The target is a DNA-binding helix-turn-helix protein from Clostridium.

Target sequence: MEILTLGEKIKRRRKELDMTLKDLAADRITPGQISLVESGRSNPSMDLLEYLAGALKTSTEYLMESEETQAEKICMYYEQMAEAYILTEDYITAEKYIENAMFYAEKYNLEYRKAKNLHLRATIHKRKR

Starting nanobody, numbered sequentially along its chain: QVKLQQSGGGLVQPGGSLRLSCAASESISSSSLMGWYRQAPGNQRELVATILSDGSTAYADSVKGRFTISRDNAKNTVYLQMNNLEPGDTAVYYCNLLRPFSPPEAEPYWGQGTQVTVSS

A model of the two together, with the target as the first chain:
């Protein structure tokens, strides 16, 4: 799984839509300026960001989402997978998902996510008895 | 973006039955995880039924034998059949869709919630 910078989100989405730098730049900006934004060497104004979100059929909210928020969403994904596998009593698979969630929670110092995953581990231990 | 539209809740007497439906706005991949959560006032949301990617189902102990989750892929719809309802089943029920992970689609999708009230 990847956490993406603003520029990386723009580049990935542009390629998903089979667009060149020129296609995305259109008559709004130059292809060179798009390249600088994608590489993180230029920060787009809010007006440009709104244009890019529209052209890329996405939202400014997604493009502006911080790495910390992305990590939190990744944790929540793994936590839901773990909850499902706990219900099936597949504790080996559930624990693998908890480890994945804890990796991101620790890396990004997400205290609530750490507490949630410790609770999931405790739930597994309780159910194994 | 997937939208989940729920229906089928309401007020029922103890021992009664309800069937909840959750229709997705897009085709639901067989690799997706579907589930039903519920939340009573003052409690955390809890998972009560799920269909795993291999099609197997699982239930919380409190609802085993009474609730049945099923999926109709042709209709992009998941169901929760709730039988022999008890007052403790009173909650808002939420449909959940968890797609294979991708950064743009990392967060799970939730239905709008359906109130189920079991009262004599």
């Amino acid at each position: 799984m990847e956490i993406l910078t603003l520029g990386e989100k723009i580049k990935r989405r542009r390629k998903e839509l089979d667009m060149t730098l020129k296609d995305l730049a259109a008559d709004r900006i130059t292809p060179g300026q798009i390249s600088l934004v994608e590489s993180g060497r230029s920060n787009p104004s809010m007006d440009l960001l709104e244009y890019l979100a529209g052209a890329l059929k996405t939202s400014t909210e997604y493009l502006m989402e911080s790495e910390e928020t992305q990590a939190e969403k990744i944790c929540m994904y793994y936590e839901q997978m773990a909850e499902a596998y706990i219900l099936t009593e597949d504790y080996i698979t559930a624990e693998k998902y908890i480890e994945n969630a804890m990796f991101y929670a620790e890396k990004y110092n997400l205290e609530y996510r750490k507490a949630k995953n410790l609770h999931l581990r405790a739930t597994i231990h309780k159910r194994k008895r | 973006q997937v939208k989940l539209q729920q229906s089928g809740g309401g007020l029922v007497q103890p021992g009664g039955s309800l069937r909840l439906s959750c229709a997705a706005s897009e085709s639901i991949s067989s690799s997706s995880l579907m589930g039903w959560y519920r939340q009573a006032p003052g409690n955390q949301r809890e998972l009560v039924a799920t269909i795993l990617s291999d099609g197997s189902t699982a239930y919380a102990d409190s609802v085993k034998g009474r609730f049945t989750i099923s999926r109709d892929n042709a209709k992009n719809t998941v169901y929760l059949q709730m039988n022999n309802l008890e007052p403790g089943d009173t909650a808002v029920y939420y449909c959940n869709l968890l797609r294979p992970f991708s950064p743009p689609e990392a967060e799970p999708y939730w239905g709008q919630g359906t109130q189920v009230t079991v009262s004599s």

All structures and binding outcomes here are computational predictions rather than measurements.

Problem: Does T50W, in the binder's CDR2, sacrifice predicted binding strength?

Solution: Yes, a great deal. T50 rests against target A84, while the tryptophan variant cannot be placed reliably on the target. The large ring probably has no room so close to the helix. The starting design remains the baseline.

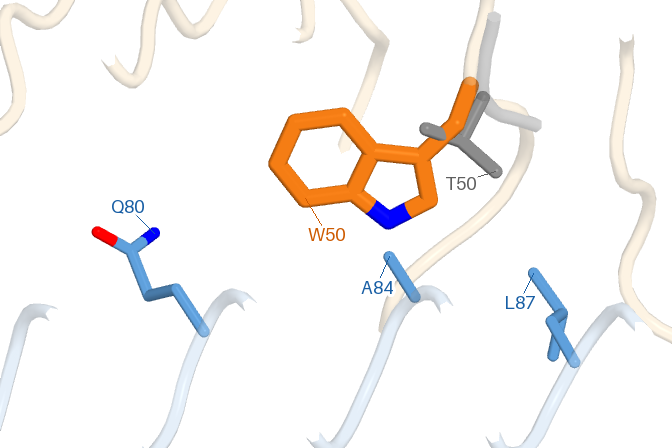
T50W overlaid on the baseline pose near target Q80, A84 and L87, with the old side chain gray, the new one orange and target residues blue. Throughout, dashed lines are the polar contacts of just the one model drawn; only those that persist from model to model count as bonds in the text.

Problem: L98E, P103D and P108L, all in CDR3: good idea or bad idea for binding?

Solution: Bad idea; predicted binding drops sharply. In the baseline, L98 lies against target Y77, Q80 and M81, P108 meets target Q80, and P103 grazes target E2. The variant has no dependable pose. Burying a charge at position 98 is a plausible cause, but the three effects cannot be separated.

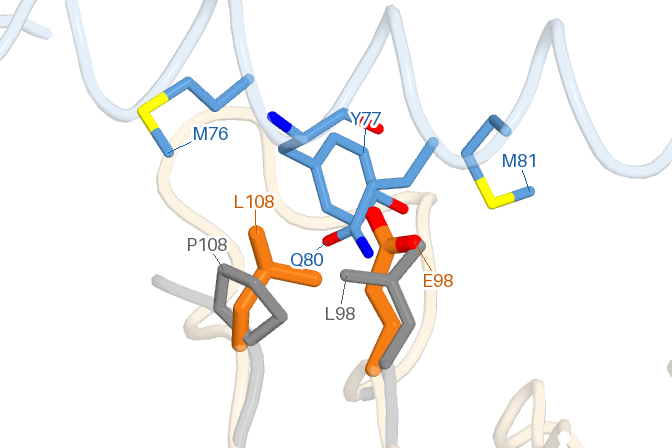
L98E and P108L overlaid on the baseline pose beside target M76, Y77, Q80 and M81.

Problem: Would a variant with L52S and A58L in CDR2 and P104R in CDR3 be a stronger or a weaker candidate?

Solution: Much weaker, the prediction suggests. Originally, L52 and A58 together cover target Y85, L87 and T88, and P104 touches target Y62. No trustworthy pose emerges after the swaps. Lost hydrophobic surface at 52 or crowding at 58 could be responsible.

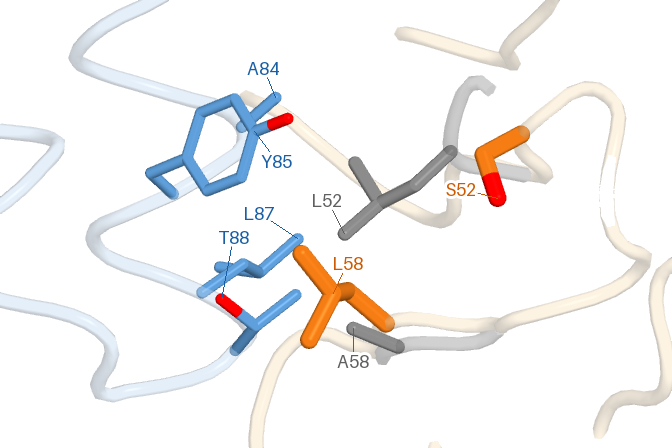
A58L and L52S overlaid on the baseline pose near target A84, Y85, L87 and T88.

Problem: Is the CDR3 variant L98F a stronger binder?

Solution: No, it is predicted to bind about as well. The phenylalanine keeps target Y77 and Q80 and trades M81 for M76, while the binder loses packing on target T88 and K73 elsewhere. A larger hydrophobe seems tolerated without benefit, so L98 stays.

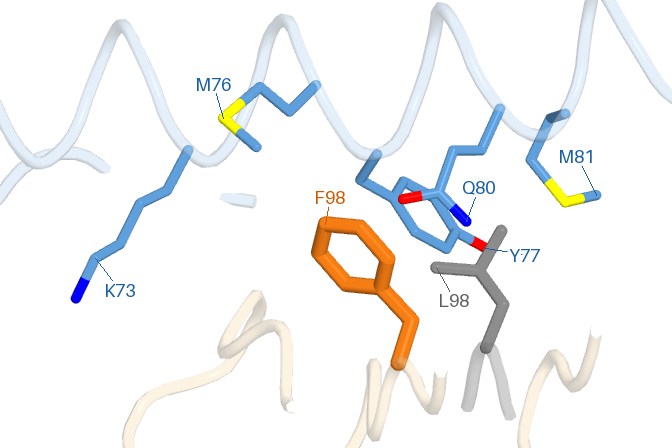
L98F among target K73, M76, Y77, Q80 and M81.

Problem: Does S53P, in CDR2, sacrifice binding strength?

Solution: No, predicted strength improves. The serine has no lasting partner, whereas proline settles against target M81, and binder L52 gains contact with target A84. Proline's nonpolar ring suits methionine and may also steady the loop. This variant becomes the baseline.

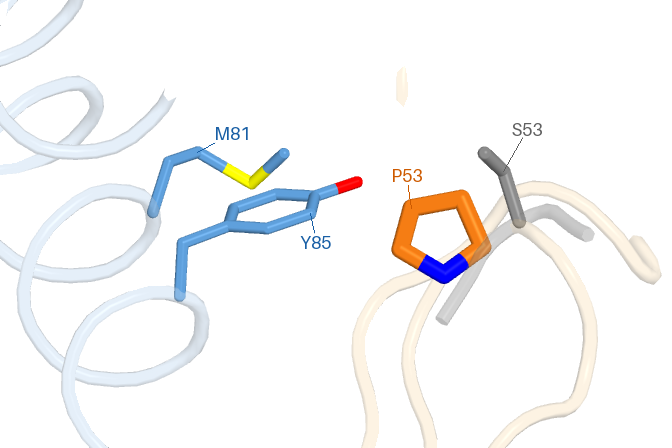
S53P beside target M81 and Y85.

Problem: L33H in CDR1: good idea or bad idea?

Solution: Neither, really. Computed binding holds steady. Leucine touches target Q80, M81 and A84; histidine keeps M81 and reaches Y85, with which it forms a hydrogen bond. The backbone of binder R99 also bonds to target Y77, but L52 loses target A84. Gains and losses appear to cancel, and L33 stays.

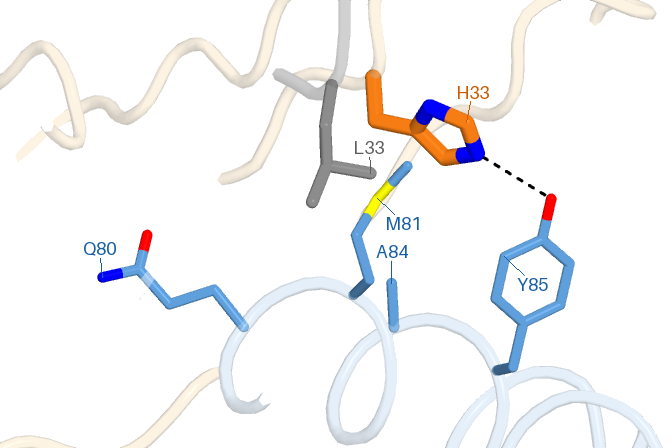
L33H with target Q80, M81, A84 and Y85.

Problem: Would P104R alone, in CDR3, make a stronger or a weaker candidate?

Solution: Neither; it is modelled as equivalent. Arginine retains proline's contact with target Y62 and adds a salt bridge to target E16, but also approaches the positive target R13. Repulsion may offset the attraction. The baseline is unchanged.

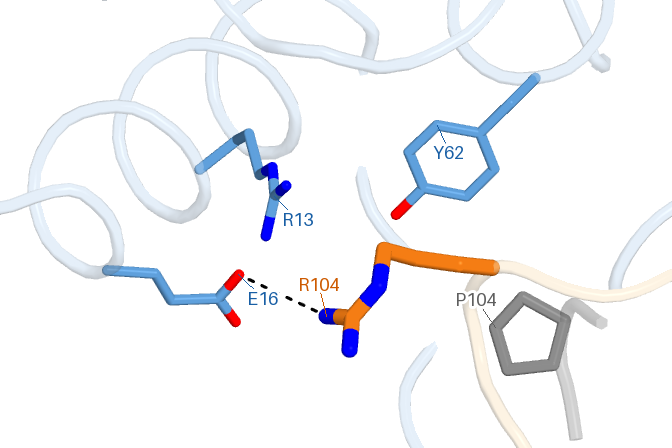
P104R near target R13, E16 and Y62, with the old binder overlaid on the new pose.

Problem: Is the CDR2 variant Y59I a stronger binder?

Solution: No, its expected binding is about the same. Either side chain only brushes target L87, which may explain the tolerance. Elsewhere, CDR3 gains contacts with target Q70 and Y77, while binder L33 and T50 lose target A84, among other shifts. Y59 is retained.

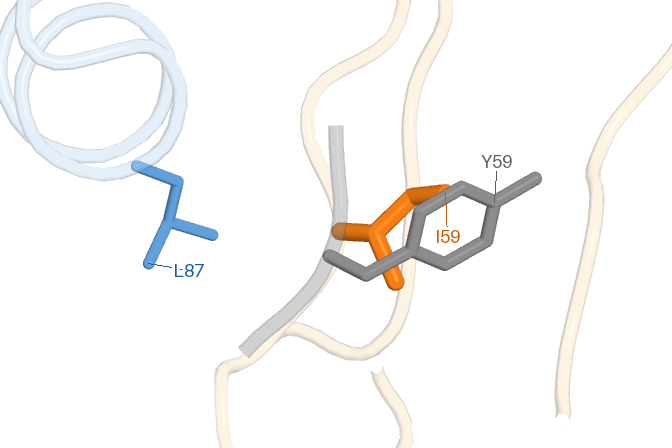
Y59I next to target L87.

Problem: Does L33I, in CDR1, give up binding strength?

Solution: Yes, predicted strength falls. Isoleucine keeps target M81 and A84 but misses Q80, and binder L52 slips off target A84. The two side chains are equally large and similarly hydrophobic, so branching next to the backbone may fit less well in this setting. The baseline keeps leucine.

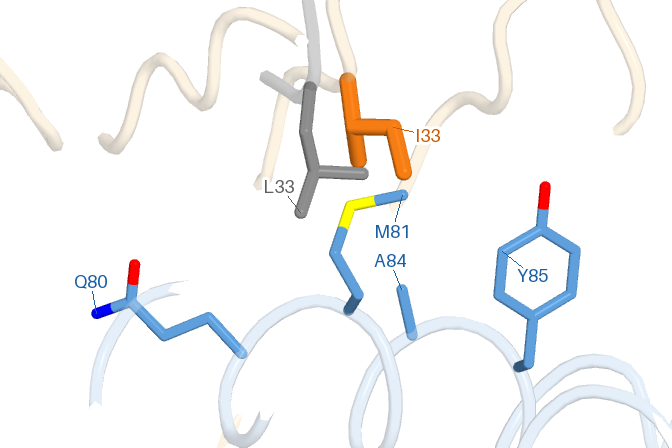
L33I facing target Q80, M81, A84 and Y85.

Problem: How about P103R in CDR3: good or bad for binding?

Solution: Neither; predicted affinity stays level. Proline has no consistent contact in this baseline, and arginine forms a salt bridge with target E65. The cost of stripping water from the charges and fixing a flexible side chain may consume the gain. The swap is not kept.

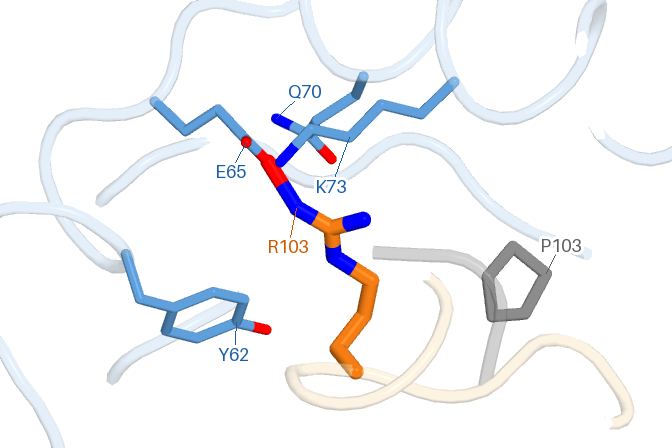
P103R near target Y62, E65, Q70 and K73, with the old binder overlaid on the new pose.

Problem: Would the CDR2 variant T50I be a stronger or a weaker candidate?

Solution: Weaker, by prediction. Isoleucine meets target A84 as threonine does, but binder L33, A58 and L98 lose target A84, T88 and M81, respectively. A new contact between P108 and target M76 does not make up for this. As with tryptophan, extra bulk seems to disturb the fit, so T50 stays.

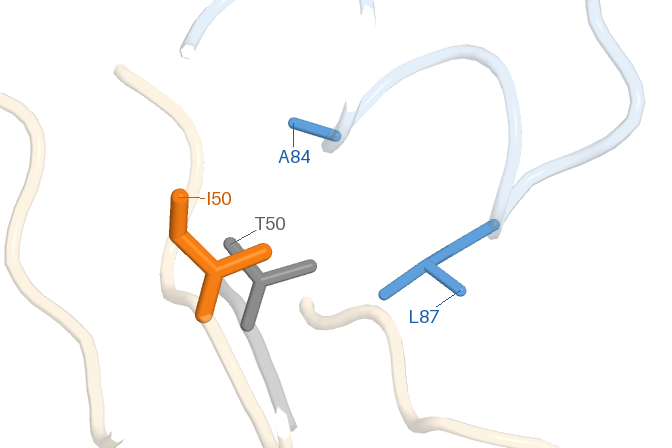
T50I beside target A84 and L87.

Problem: Is the N96D variant, altered at the base of CDR3, a stronger binder?

Solution: No, it is predicted to be weaker. Asparagine hydrogen-bonds to target Q80, which aspartate hardly reaches. The new side chain cannot donate a hydrogen bond, and its charge may be costly at the interface. N96 remains.

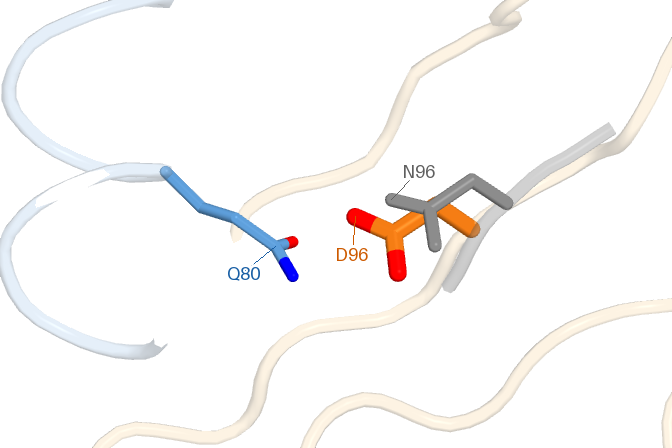
N96D with target Q80.

Problem: Does P103A, in CDR3, sacrifice binding strength?

Solution: No, computed strength is preserved. Neither residue holds a steady contact, which is consistent with a permissive position. Binder D61 comes near the similarly negative target E89, with no evident net cost. The baseline stands.

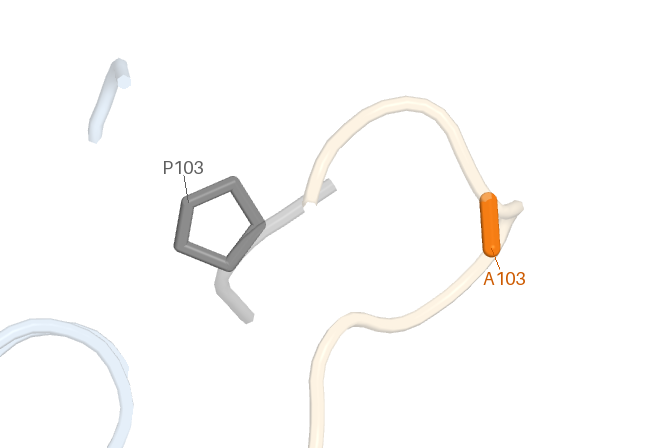
P103A, with the old binder overlaid on the new pose and no target residue near enough to draw.

Problem: L33I, L52F and N96S, one in each CDR: good idea or bad idea?

Solution: Neither, really. Predicted binding is about the same. I33 keeps only target M81, F52 covers target A84, Y85 and T88 as leucine does, and S96 gives up the hydrogen bond to target Q80. Binder W110 now leans on that glutamine, while T50 loses target A84. Since L33I alone is harmful, something here seems to compensate, but the contacts do not reveal what. None of the swaps is kept.

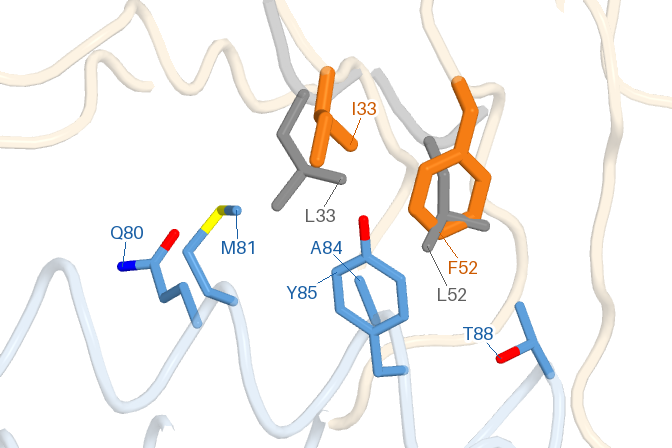
L52F and L33I along target Q80, M81, A84, Y85 and T88.

Problem: Would L52R and P53S in CDR2, with P104S in CDR3, make a stronger or a weaker candidate?

Solution: Far weaker, as modelled. R52 keeps target Y85 and T88 and hydrogen-bonds to the latter, but loses A84. S53 gives up target M81, and S104 leaves target Y62 to skim E16. Undoing the helpful S53P probably contributes, though each swap's share is unknown. The baseline holds.

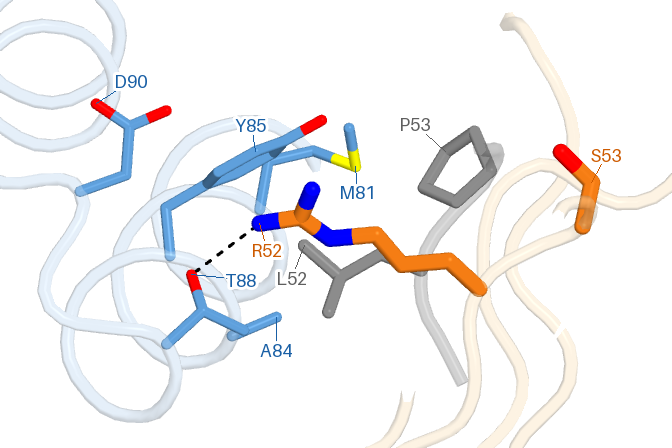
L52R and P53S near target M81, A84, Y85, T88 and D90.

Problem: Is the CDR2 variant L52V a stronger binder?

Solution: Yes, it is predicted to be stronger. Valine preserves the contacts with target A84, Y85 and T88, while binder P53 gains target Y85 and A106 gains target K73. The shorter hydrophobe may let the loop sit more snugly. That apparently outweighs the framework's lost contacts with target E83 and the approach of binder D54 to the like-charged target D90. L52V joins S53P in the baseline.

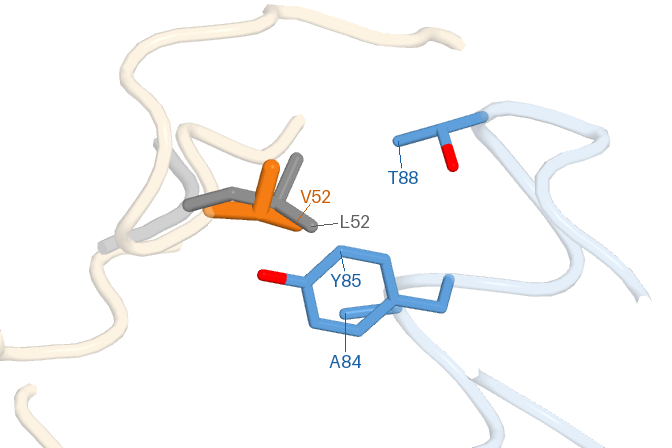
L52V against target A84, Y85 and T88.

Problem: Does A106R, in CDR3, cost binding strength?

Solution: No, predicted strength is maintained. Alanine rests on target K73. Arginine instead touches target Q70 and forms a salt bridge with target E65, but puts its positive charge near that lysine. The effects seem to balance, and the baseline is unchanged.

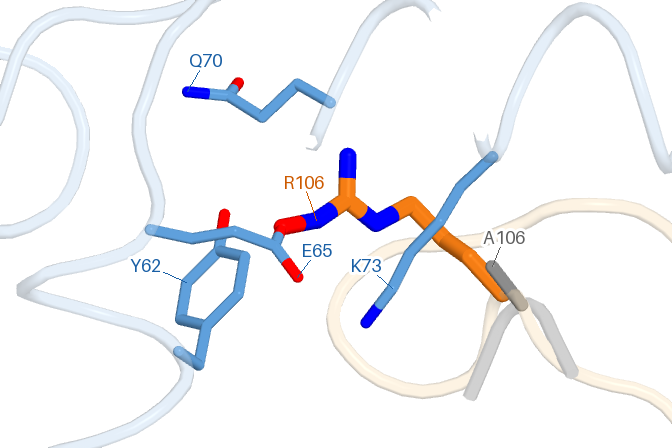
A106R among target Y62, E65, Q70 and K73.

Problem: S32D in CDR1, with P104L and A106R in CDR3: good idea or bad idea?

Solution: Good idea; predicted affinity rises. Position 32 has no stable contact before or after, and L104 loses proline's hold on target Y62. R106 now lies against that tyrosine and pairs with target E65, though it is still near target K73. Binder D54 is no longer close to target D90. Because A106R alone is neutral, the gain appears to need at least one of the other swaps, perhaps through loop shape. All three are carried forward.

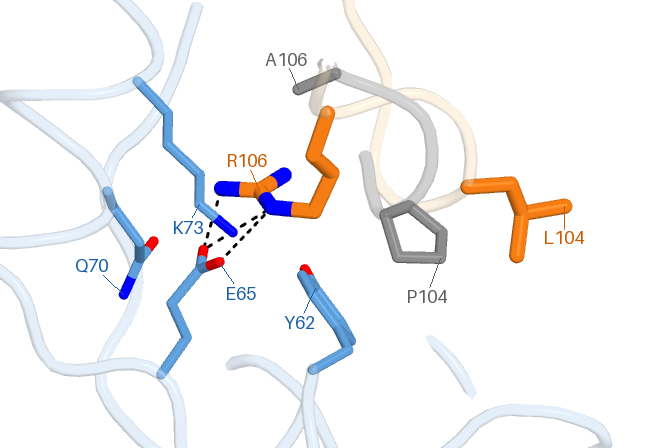
A106R and P104L near target Y62, E65, Q70 and K73.

The best design overall carries S32D, L52V, S53P, P104L and A106R. It has a confidently modelled interface and is predicted to bind far better than the starting nanobody.

Final sequence: QVKLQQSGGGLVQPGGSLRLSCAASESISSSDLMGWYRQAPGNQRELVATIVPDGSTAYADSVKGRFTISRDNAKNTVYLQMNNLEPGDTAVYYCNLLRPFSPLEREPYWGQGTQVTVSS

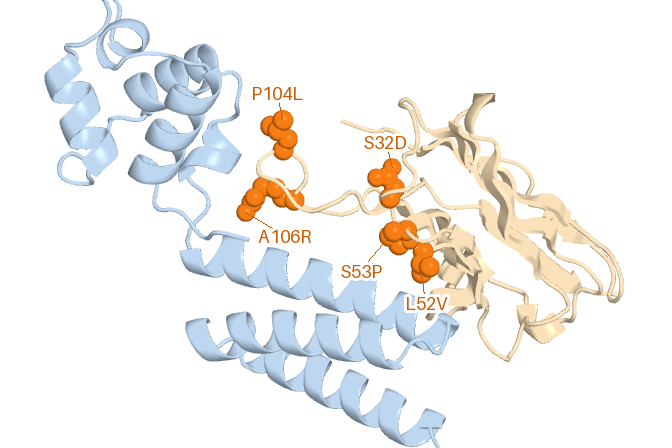
The final complex, with the target pale blue, the binder pale orange and side chains that differ from the start as orange spheres.

The predictions favor a close, largely hydrophobic fit along the target helix from Y77 to T88. On the binder, that means leucine at 33, a compact threonine at 50, valine at 52, proline at 53 and a hydrophobe such as leucine or phenylalanine at 98. Binder L47 and A58 cover target L87, while Y37 and N96 supply neutral hydrogen-bonding groups for target Q80.

CDR3 extends the interface. Its aromatic F101 lies against target M1, K73, I74 and Y77, and its R106 and E107 pair with target E65 and K73, respectively. Binder positions 103 and 104 accept varied side chains, but no single swap that adds a salt bridge from this loop improves predicted binding.

The predictions argue against extra bulk at binder position 50, isoleucine alone at 33 and aspartate at 96. More tentatively, since these appear only in combinations, they also disfavor a charge at 98 and a polar or charged residue at 52.